# Antibody Fv mutants against RidA

The target is the enamine deaminase RidA (YjgF/YER057c/UK114 family) from Pseudomonadota.

Target sequence: MTITRFPYEGLGRCEAVVSNGLVYAVATDPQNADGILAQTKNALDELRRILEKAGSGKPGLLQATVYLNNITQKSEMDAIWIDWIGPEKNWPQRACVGVDLDKGCLIEIVVTAKVLRSLGE

Starting Fv, numbered sequentially along each chain: VH: QVQLVQSGAEVKKPGASVKVSCKASGYTFTNYFMNWVRQAPRQGLEWMGMIIPLLGITRYAQKFKDRVTMTRDTSTSTVYMELSSLRSEDTAVYYCARTNDSGLGWALAYWGQGTLVTVSS VL: DIVMTQTPLSLSVTPGQPASISCRSSESLYDPDASIELYWYLHKPGQPPQLLIYLVSNRYSGVPDRFSGSGSGTDFTLKISRVEAEDVGVYYCMQASPFSSTFGGGTKVEIK

The two are predicted to dock like this:
């Protein structure tokens, strides 16, 4: 019944929430780098940081939704994703869709993951 | 204008190595991927591998994985392909080709001029 | 590795007549999450290969509309509605992914 909330700089939302052994997290590129390759790399680095802070990691990933500002860049995103996610044991169920994102944001990643390390619940 | 300028023709003996360079200009080097493709006399095109210059990530065709090394120098916008343990059947024209142009998927839209490597006793 | 098989190995075509080149993959290229990564190139002697068709059916910039691509699953086709002298060369299909690409064996097109 405990809900753990991981704060974010913005009002009205968290970067992650943990409940019932599950992590709900979102990541974008905090550096707002130029181009889809750099933004994907940085968003995935940020996602890893958030998951580890919440007691999870790549092996715990269950589901991912990747939002792209320009769906024609999916192949570029995938090249970085495939290298980052690594072996099949880490592979989540995934969807990738094109959608308008906030100015300058090319990618946003929303995940559900299993907690791998107890946080003293 | 995108240009890919390759190093000059080379003559090598069996058992030696060759390192072919491909200097890129007219675009942001780290925003794109580079491929190497060869054609032996009276043969078809053969994909050898690729590099992601931003991260130094490489992947090689199974046929070449034990003999090919691809590297890059981001300060000079140059990729390199080194093929070792040369055999006479490695006599070919070697091309670099850029991919991941926006909206083109994995098309090889821009090619270098080619580098003839001759392997003879 | 995916094997790409082209037929025919060569074509001899009267100028102004159509040509059709087939490319078959050893396994389906269908991906429910992505476009089919199938490409066509023309390689003329003394020049680098040039892109003709990307993502099955899209003509690259500057490619004449007499070229068209189609197909799905394992079977893909390049058509030239009216062959011209400048179309002579070897045509290649290619399947691709970010980490692996495979060319077909090529189809030589000649004018008779």
């Amino acid at each position: 019944m405990t809900i753990t909330r991981f704060p974010y700089e913005g009002l009205g939302r968290c970067e992650a929430v943990v409940s019932n052994g599950l992590v709900y997290a979102v990541a974008t590129d905090p550096q707002n780098a130029d181009g889809i390759l750099a933004q994907t790399k940085n968003a995935l680095d940020e996602l890893r940081r958030i998951l580890e802070k919440a007691g999870s990691g790549k092996p715990g990933l269950l589901q991912a939704t990747v939002y792209l500002n320009n769906i024609t860049q999916k192949s570029e995103m995938d090249a970085i994703w495939i290298d980052w996610i690594g072996p099949e044991k880490n592979w989540p169920q995934r969807a990738c869709v094109g959608v308008d994102l906030d100015k300058g944001c090319l990618i946003e990643i929303v995940v559900t993951a299993k907690v791998l390390r107890s946080l003293g619940e | 204008q995108v240009q890919l300028v390759q190093s000059g023709a080379e003559v090598k003996k069996p058992g030696a190595s060759v390192k072919v360079s491909c200097k890129a200009s007219g675009y942001t080097f780290t925003n794109y991927f580079m491929n190497w493709v060869r054609q032996a006399p009276r043969q078809g095109l053969e994909w050898m591998g690729m590099i992601i210059p931003l991260l130094g990530i490489t992947r090689y065709a199974q046929k070449f994985k034990d003999r090919v090394t691809m590297t890059r120098d981001t300060s000079t916008s140059t990729v390199y392909m080194e093929l070792s343990s040369l055999r006479s059947e490695d006599t070919a024209v070697y091309y670099c080709a850029r991919t991941n142009d926006s909206g083109l998927g994995w098309a090889l839209a821009y090619w270098g001029q080619g580098t003839l490597v001759t392997v003879s006793s | 590795d995916i094997v790409m098989t082209q037929t025919p190995l060569s074509l001899s075509v009267t100028p102004g007549q159509p040509a059709s080149i087939s490319c078959r993959s050893s396994e389906s290229l269908y991906d429910p999450d992505a476009s089919i990564e199938l490409y066509w190139y023309l390689h003329k002697p003394g020049q680098p290969p040039q892109l003709l068709i990307y993502l099955v059916s899209n003509r690259y910039s500057g490619v004449p509309d007499r070229f068209s691509g189609s197909g799905s699953g394992t079977d893909f086709t390049l058509k030239i509605s009216r062959v011209e002298a400048e179309d002579v060369g070897v045509y290649y299909c290619m399947q691709a992914s970010p980490f692996s690409s495979t060319f077909g064996g090529g189809t030589k097109v000649e004018i008779k």

All structures and binding effects described here are computed predictions, not laboratory measurements.

## 1. Light A34->I and light P98->T

The mutant carrying light A34->I and light P98->T is predicted to underperform the starting design, which remains the template, the best design so far. In the template, light A34 grazes target K74 and light P98 rests against target A79. The mutant cannot be placed on the target reliably, so its contacts offer no explanation, and neither mutation can be blamed alone.

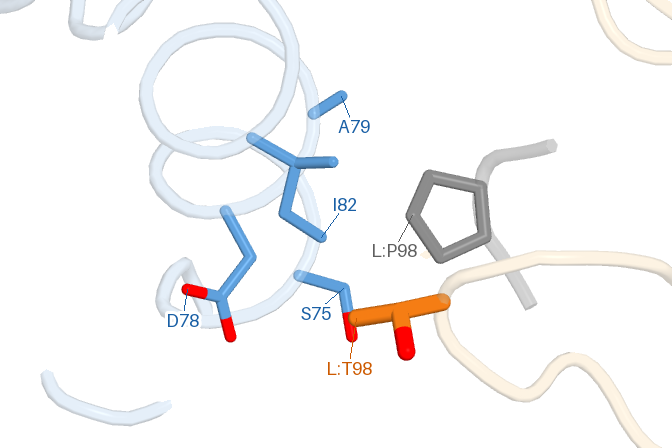
Light P98->T beside target S75, D78, A79 and I82, with the old side chain in gray, the new one in orange and target residues in blue. Each close-up shows one of several predicted models, with close polar atoms joined by dashes; a bond that most other predictions lack is treated as absent in the text.

## 2. Heavy W106->L

Under heavy W106->L, interaction with the target is expected to be strongly favoured. The CDR-H3 tryptophan hydrogen-bonds to target S75 and lies against S75 and A79, while leucine keeps only the packing with S75. Elsewhere, heavy N31 gains a hydrogen bond to target D34, heavy I52 meets target A79, and heavy L54 reaches target K41. The bulky indole may have been holding the other heavy loops away from the target's helices. This mutant becomes the template.

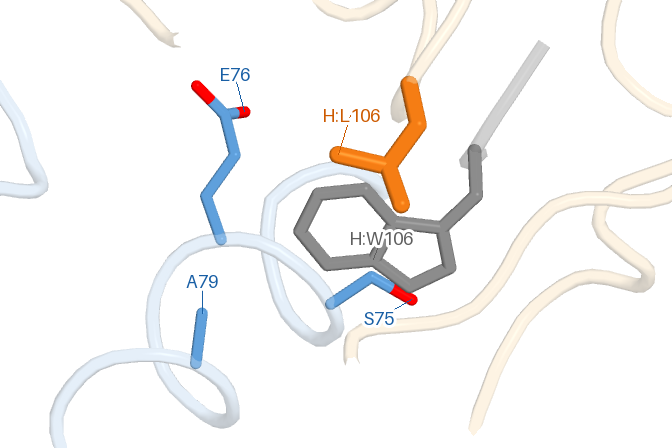
Heavy W106->L with target S75, E76 and A79.

## 3. Light D33->E

With light D33->E introduced, predicted affinity holds about steady. The aspartate already forms a salt bridge with target K74, packs against K74 and C96, and hydrogen-bonds to the C96 backbone. The longer glutamate keeps all of this, adding contact with target A95 and a salt bridge to target R94. The additions bring no clear benefit, and the template is unchanged.

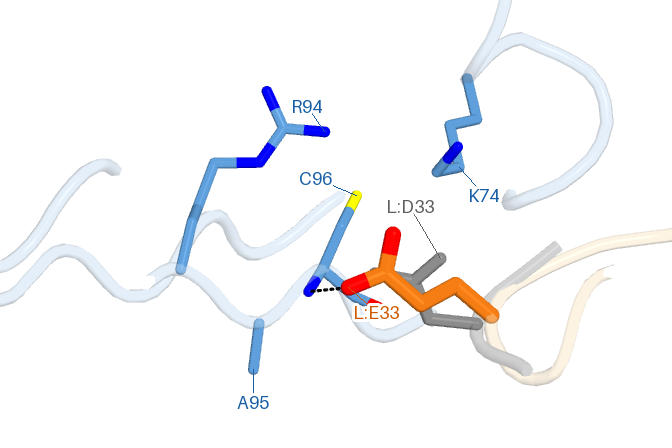
Light D33->E with target K74, R94, A95 and C96.

## 4. Heavy L104->I

Heavy L104->I roughly matches the template in the prediction. Both isomers only brush target T72, so moving the branch point of this CDR-H3 side chain probably changes little at the interface. The template keeps leucine.

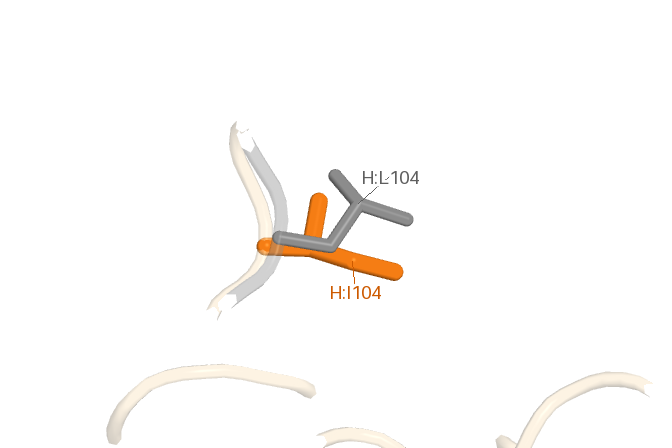
Heavy L104->I, with no target residue near enough to be drawn.

## 5. Heavy I52->V

Under heavy I52->V, modelled binding is essentially unaffected. Isoleucine in CDR-H2 sits against target A79 and I80, whereas the shorter valine only skims these and target L37. Close packing from this position therefore seems dispensable. The mutation is not carried forward from this mutant.

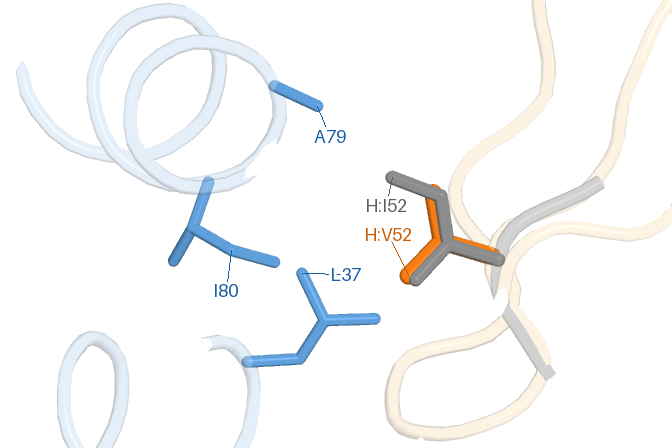
Heavy I52->V near target L37, A79 and I80.

## 6. Heavy F33->I

With heavy F33->I in place, predicted affinity rises. The CDR-H1 phenylalanine presses on target L37, E76 and A79, while isoleucine makes only faint contact with L37 and A79. Reduced contact does not itself explain the gain. As at heavy 106, a smaller aliphatic side chain may fit the helical surface more easily than a ring does. This mutant becomes the template.

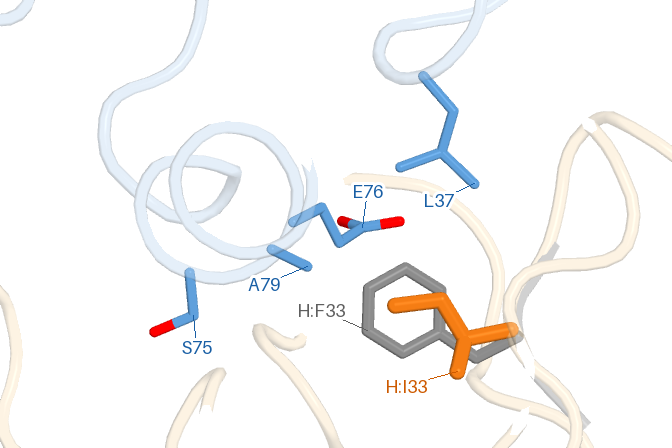
Heavy F33->I with target L37, S75, E76 and A79.

## 7. Heavy L54->Y

Heavy L54->Y is computed to underperform the template. Leucine in CDR-H2 lies against target L37, A38 and K41, and tyrosine keeps A38 and K41 but loses L37. A flat ring seems less able than a branched side chain to follow this stretch of helix. Leucine stays.

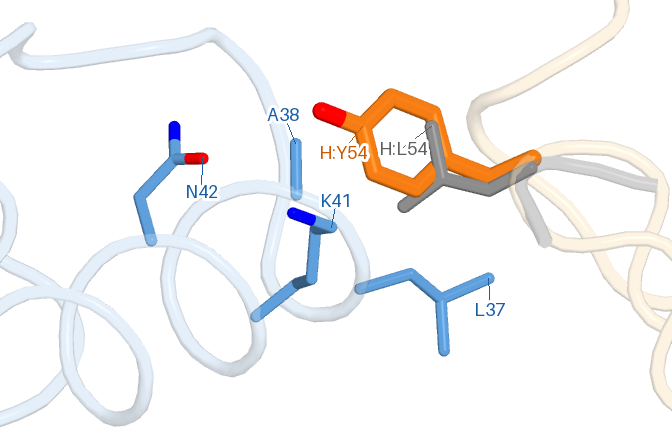
Heavy L54->Y beside target L37, A38, K41 and N42.

## 8. Heavy N31->S and heavy L54->F

Under heavy N31->S with heavy L54->F, binding is predicted to be strongly disfavoured. Heavy N31 hydrogen-bonds to target D34, but the shorter serine only grazes target D34 and L37. Phenylalanine at heavy 54, like tyrosine, retains target A38 and K41 and gives up L37. Both losses plausibly matter, although this mutant cannot separate them. The template is retained.

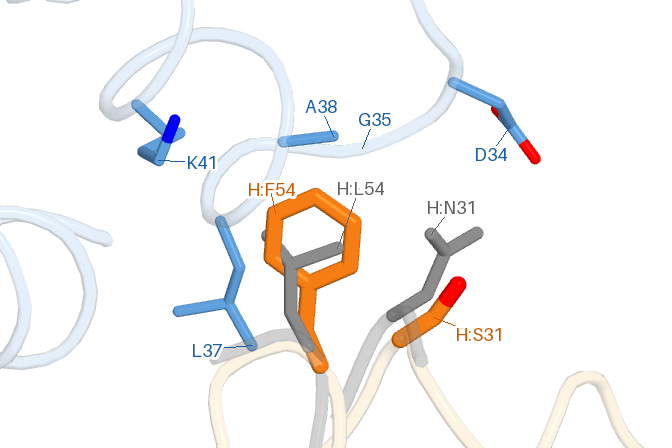
Heavy L54->F and heavy N31->S with target D34, G35, L37, A38 and K41.

## 9. Heavy T28->H

With heavy T28->H introduced, computed affinity stays about level. The CDR-H1 threonine has no consistent contact with the target, and histidine only just reaches target D34. Elsewhere, the salt bridge from light D33 to target K74 disappears without an evident cost, which the contacts do not explain. The template keeps threonine.

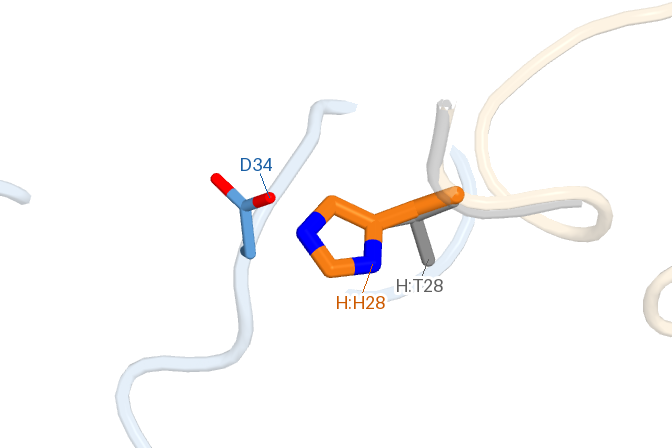
Heavy T28->H near target D34.

## 10. Light D33->E and light F99->L

Together, light D33->E and light F99->L are predicted to outperform the template. Glutamate preserves the salt bridge to target K74 and the hydrogen bond to the target C96 backbone, and extends its packing to A95 and C96. In CDR-L3, light F99 has no stable contact in this template, whereas leucine settles against target I82.

Light D33->E alone is neutral in mutant 3, which points toward the leucine's hydrophobic contact, though that comparison uses an earlier template. Both mutations are carried forward.

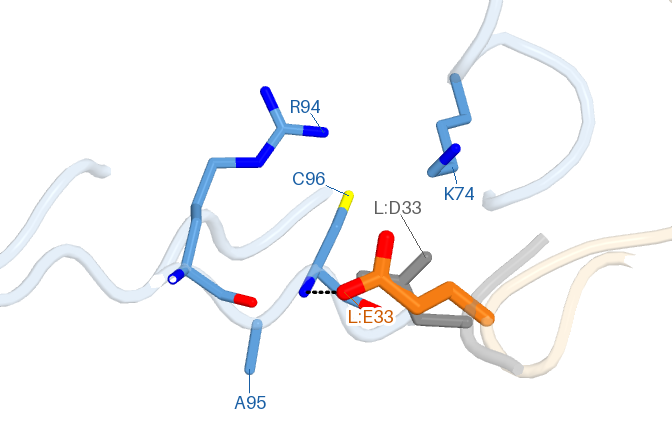
Light D33->E beside target K74, R94, A95 and C96.

## 11. Heavy L54->F

Under heavy L54->F alone, the modelled interaction is disfavoured. The ring again holds target A38 and K41 while losing L37, and neighbouring heavy L55 loses its contact with target I80. This supports the idea that the site suits leucine better than an aromatic residue. The drop is smaller than in mutant 8, suggesting that heavy N31->S adds a cost there, although the templates differ. Leucine is kept.

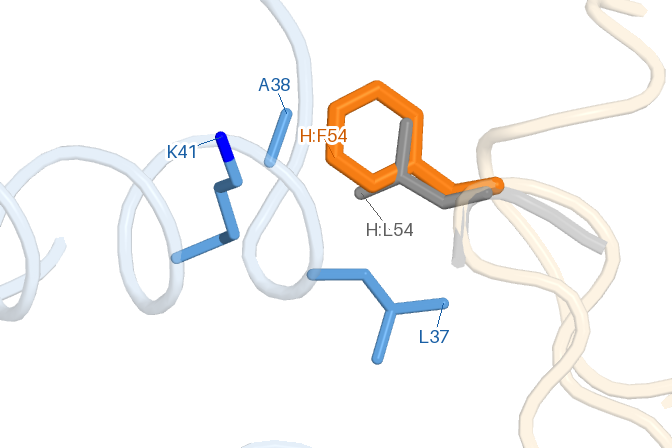
Heavy L54->F with target L37, A38 and K41.

## 12. Heavy N31->R and light E33->Y

With heavy N31->R and light E33->Y introduced, predicted affinity falls. Arginine replaces the hydrogen bond to target D34 with a salt bridge and lies against target D34 and G35. Tyrosine gives up the glutamate's salt bridge to target K74 and its hydrogen bond to the C96 backbone, leaving glancing contact with target I71, K74 and C96. Losing the carboxylate may outweigh whatever arginine offers, but neither mutation is tested alone. The template stands.

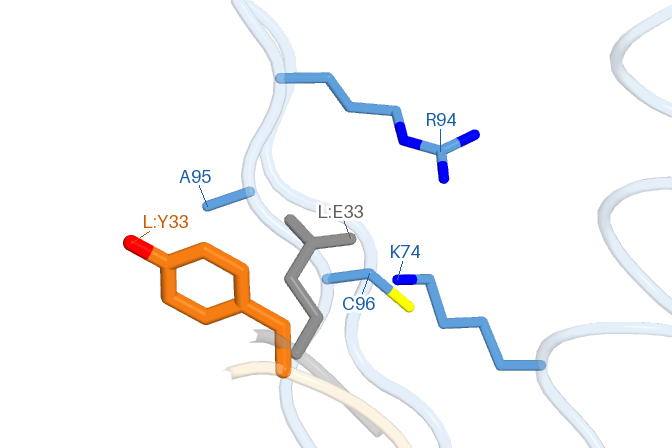
Light E33->Y with target K74, R94, A95 and C96.

## 13. Heavy I33->H and light P98->M

The combination of heavy I33->H and light P98->M falls far short of the template in the prediction. Histidine packs against target L37 and E76, which isoleucine only brushes. Light P98 nestles among target S75, D78, A79 and I82, whereas methionine finds no lasting contact.

The pose also shifts. Heavy G105 gains a backbone hydrogen bond with target T72, light L99 moves from target I82 to A79, and heavy I52 leaves target I80. Light E33 loses target A95 and comes near the like charge of target D78. The compact proline may help seat the Fv on this helix, though the histidine could share the blame. Neither mutation is kept.

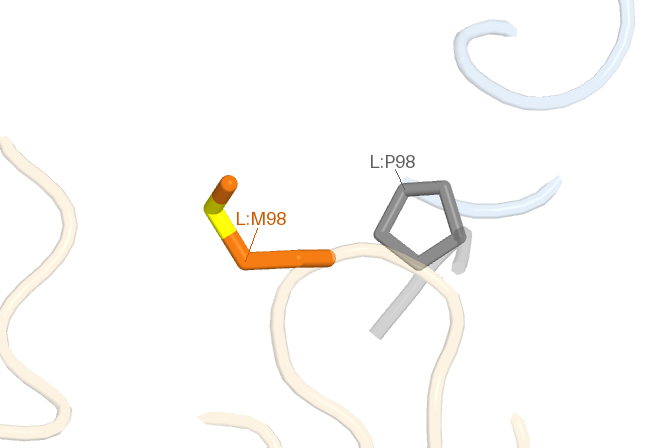
Light P98->M, with the old binder laid onto the new pose and no target residue near enough to be drawn.

## 14. Heavy N31->P and heavy I57->F

Under heavy N31->P with heavy I57->F, binding is expected to be heavily disfavoured. In the template, heavy N31 hydrogen-bonds to target D34 and heavy I57 rests on target D83. The mutant has no dependable binding geometry, so new contacts cannot be read. Proline lacks the amide for that hydrogen bond and phenylalanine might crowd the helix, but both explanations are conjecture. The template is unchanged.

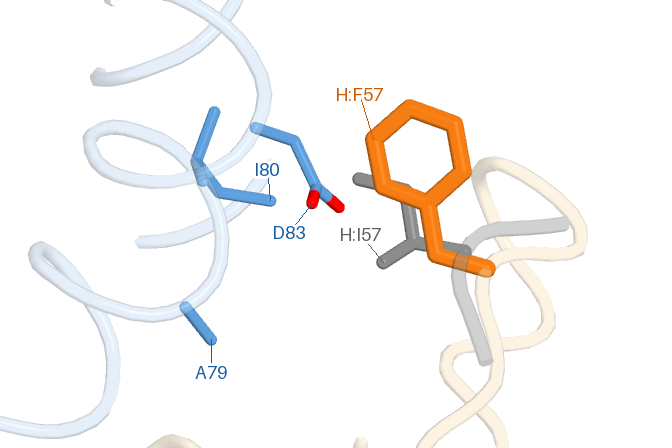
Heavy I57->F near target A79, I80 and D83.

## 15. Heavy R59->H and heavy G103->H

With heavy R59->H and heavy G103->H in place, modelled affinity hardly moves. Heavy R59 only skims target A79, I82 and D83, while histidine hydrogen-bonds to the A79 backbone. Heavy H103 keeps the glycine's backbone hydrogen bond to target T72, packs against target I36, Q73 and E76, and hydrogen-bonds to E76.

Heavy I33 also closes on target L37 and E76, and heavy I57 takes over target I80 from heavy I52, while light E33 loses its packing with target K74. The cost of burying polar groups may offset the new contacts. Neither mutation is carried forward.

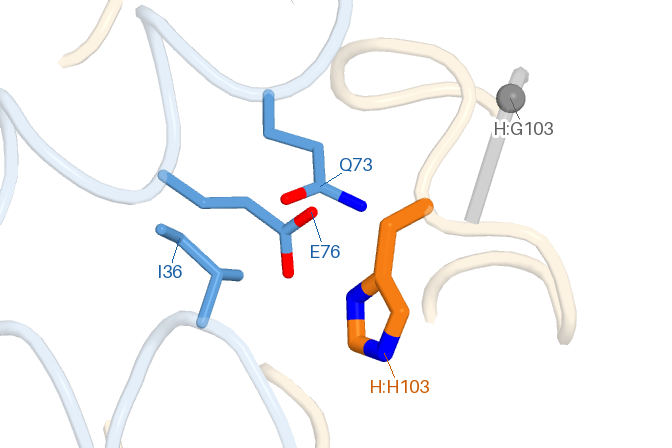
Heavy G103->H with target I36, Q73 and E76, the old binder laid onto the new pose.

## 16. Heavy I52->V and light S35->P

Heavy I52->V with light S35->P is predicted to outperform the template. Valine trades packing against target A79 and I80 for faint contact with L37 and A79, while heavy I57 picks up target I80 and heavy I33 meets target E76. Light S35 has no regular contact, and proline just touches target I71 and T72.

Heavy I52->V alone is neutral on the earlier template of mutant 5, so proline may contribute by stiffening CDR-L1, or the mutations may act together. Both are kept.

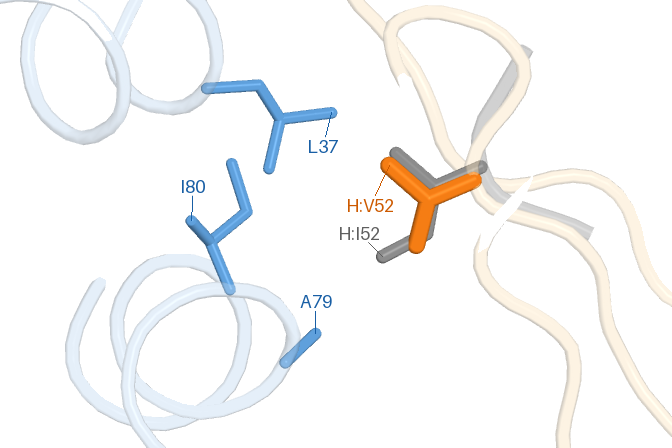
Heavy I52->V beside target L37, A79 and I80.

## The final design and what the target favours

Mutant 16 is the best design overall and is predicted to bind far better than the start, with a confidently modelled interface. It carries heavy F33->I, I52->V and W106->L, and light D33->E, S35->P and F99->L.

Final Fv: VH: QVQLVQSGAEVKKPGASVKVSCKASGYTFTNYIMNWVRQAPRQGLEWMGMIVPLLGITRYAQKFKDRVTMTRDTSTSTVYMELSSLRSEDTAVYYCARTNDSGLGLALAYWGQGTLVTVSS VL: DIVMTQTPLSLSVTPGQPASISCRSSESLYDPEAPIELYWYLHKPGQPPQLLIYLVSNRYSGVPDRFSGSGSGTDFTLKISRVEAEDVGVYYCMQASPLSSTFGGGTKVEIK

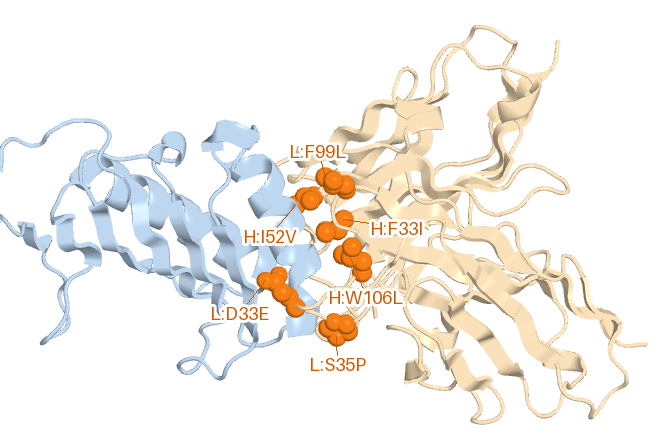
The whole final complex, with the target in pale blue, the binder in pale orange and side chains that differ from the start as orange spheres.

Against the target's helices, the predictions favour aliphatic side chains of moderate size. Heavy L106 meets target S75, heavy I33 meets target E76, and heavy L54 covers target L37, A38 and K41. Heavy L55 and I57 share target I80, light P98 sits among target S75, D78, A79 and I82, and light L99 adds to the packing at target I82.

Around this patch they favour well-matched polar groups. Heavy N31 hydrogen-bonds to target D34, and light E37 to target S75. Light 33 appears to suit either acidic residue, pairing with target K74 and the C96 backbone, and light D31 also forms a salt bridge with target K74.

The predictions argue against tryptophan at heavy 106, phenylalanine at heavy 33, and phenylalanine or tyrosine at heavy 54. Replacing heavy N31, light P98 or the acid at light 33 also looks risky, though that evidence comes only from paired mutations. Added contacts alone do not reliably improve predicted binding, and on this surface a smaller side chain that lets the surrounding loops settle can be the better choice.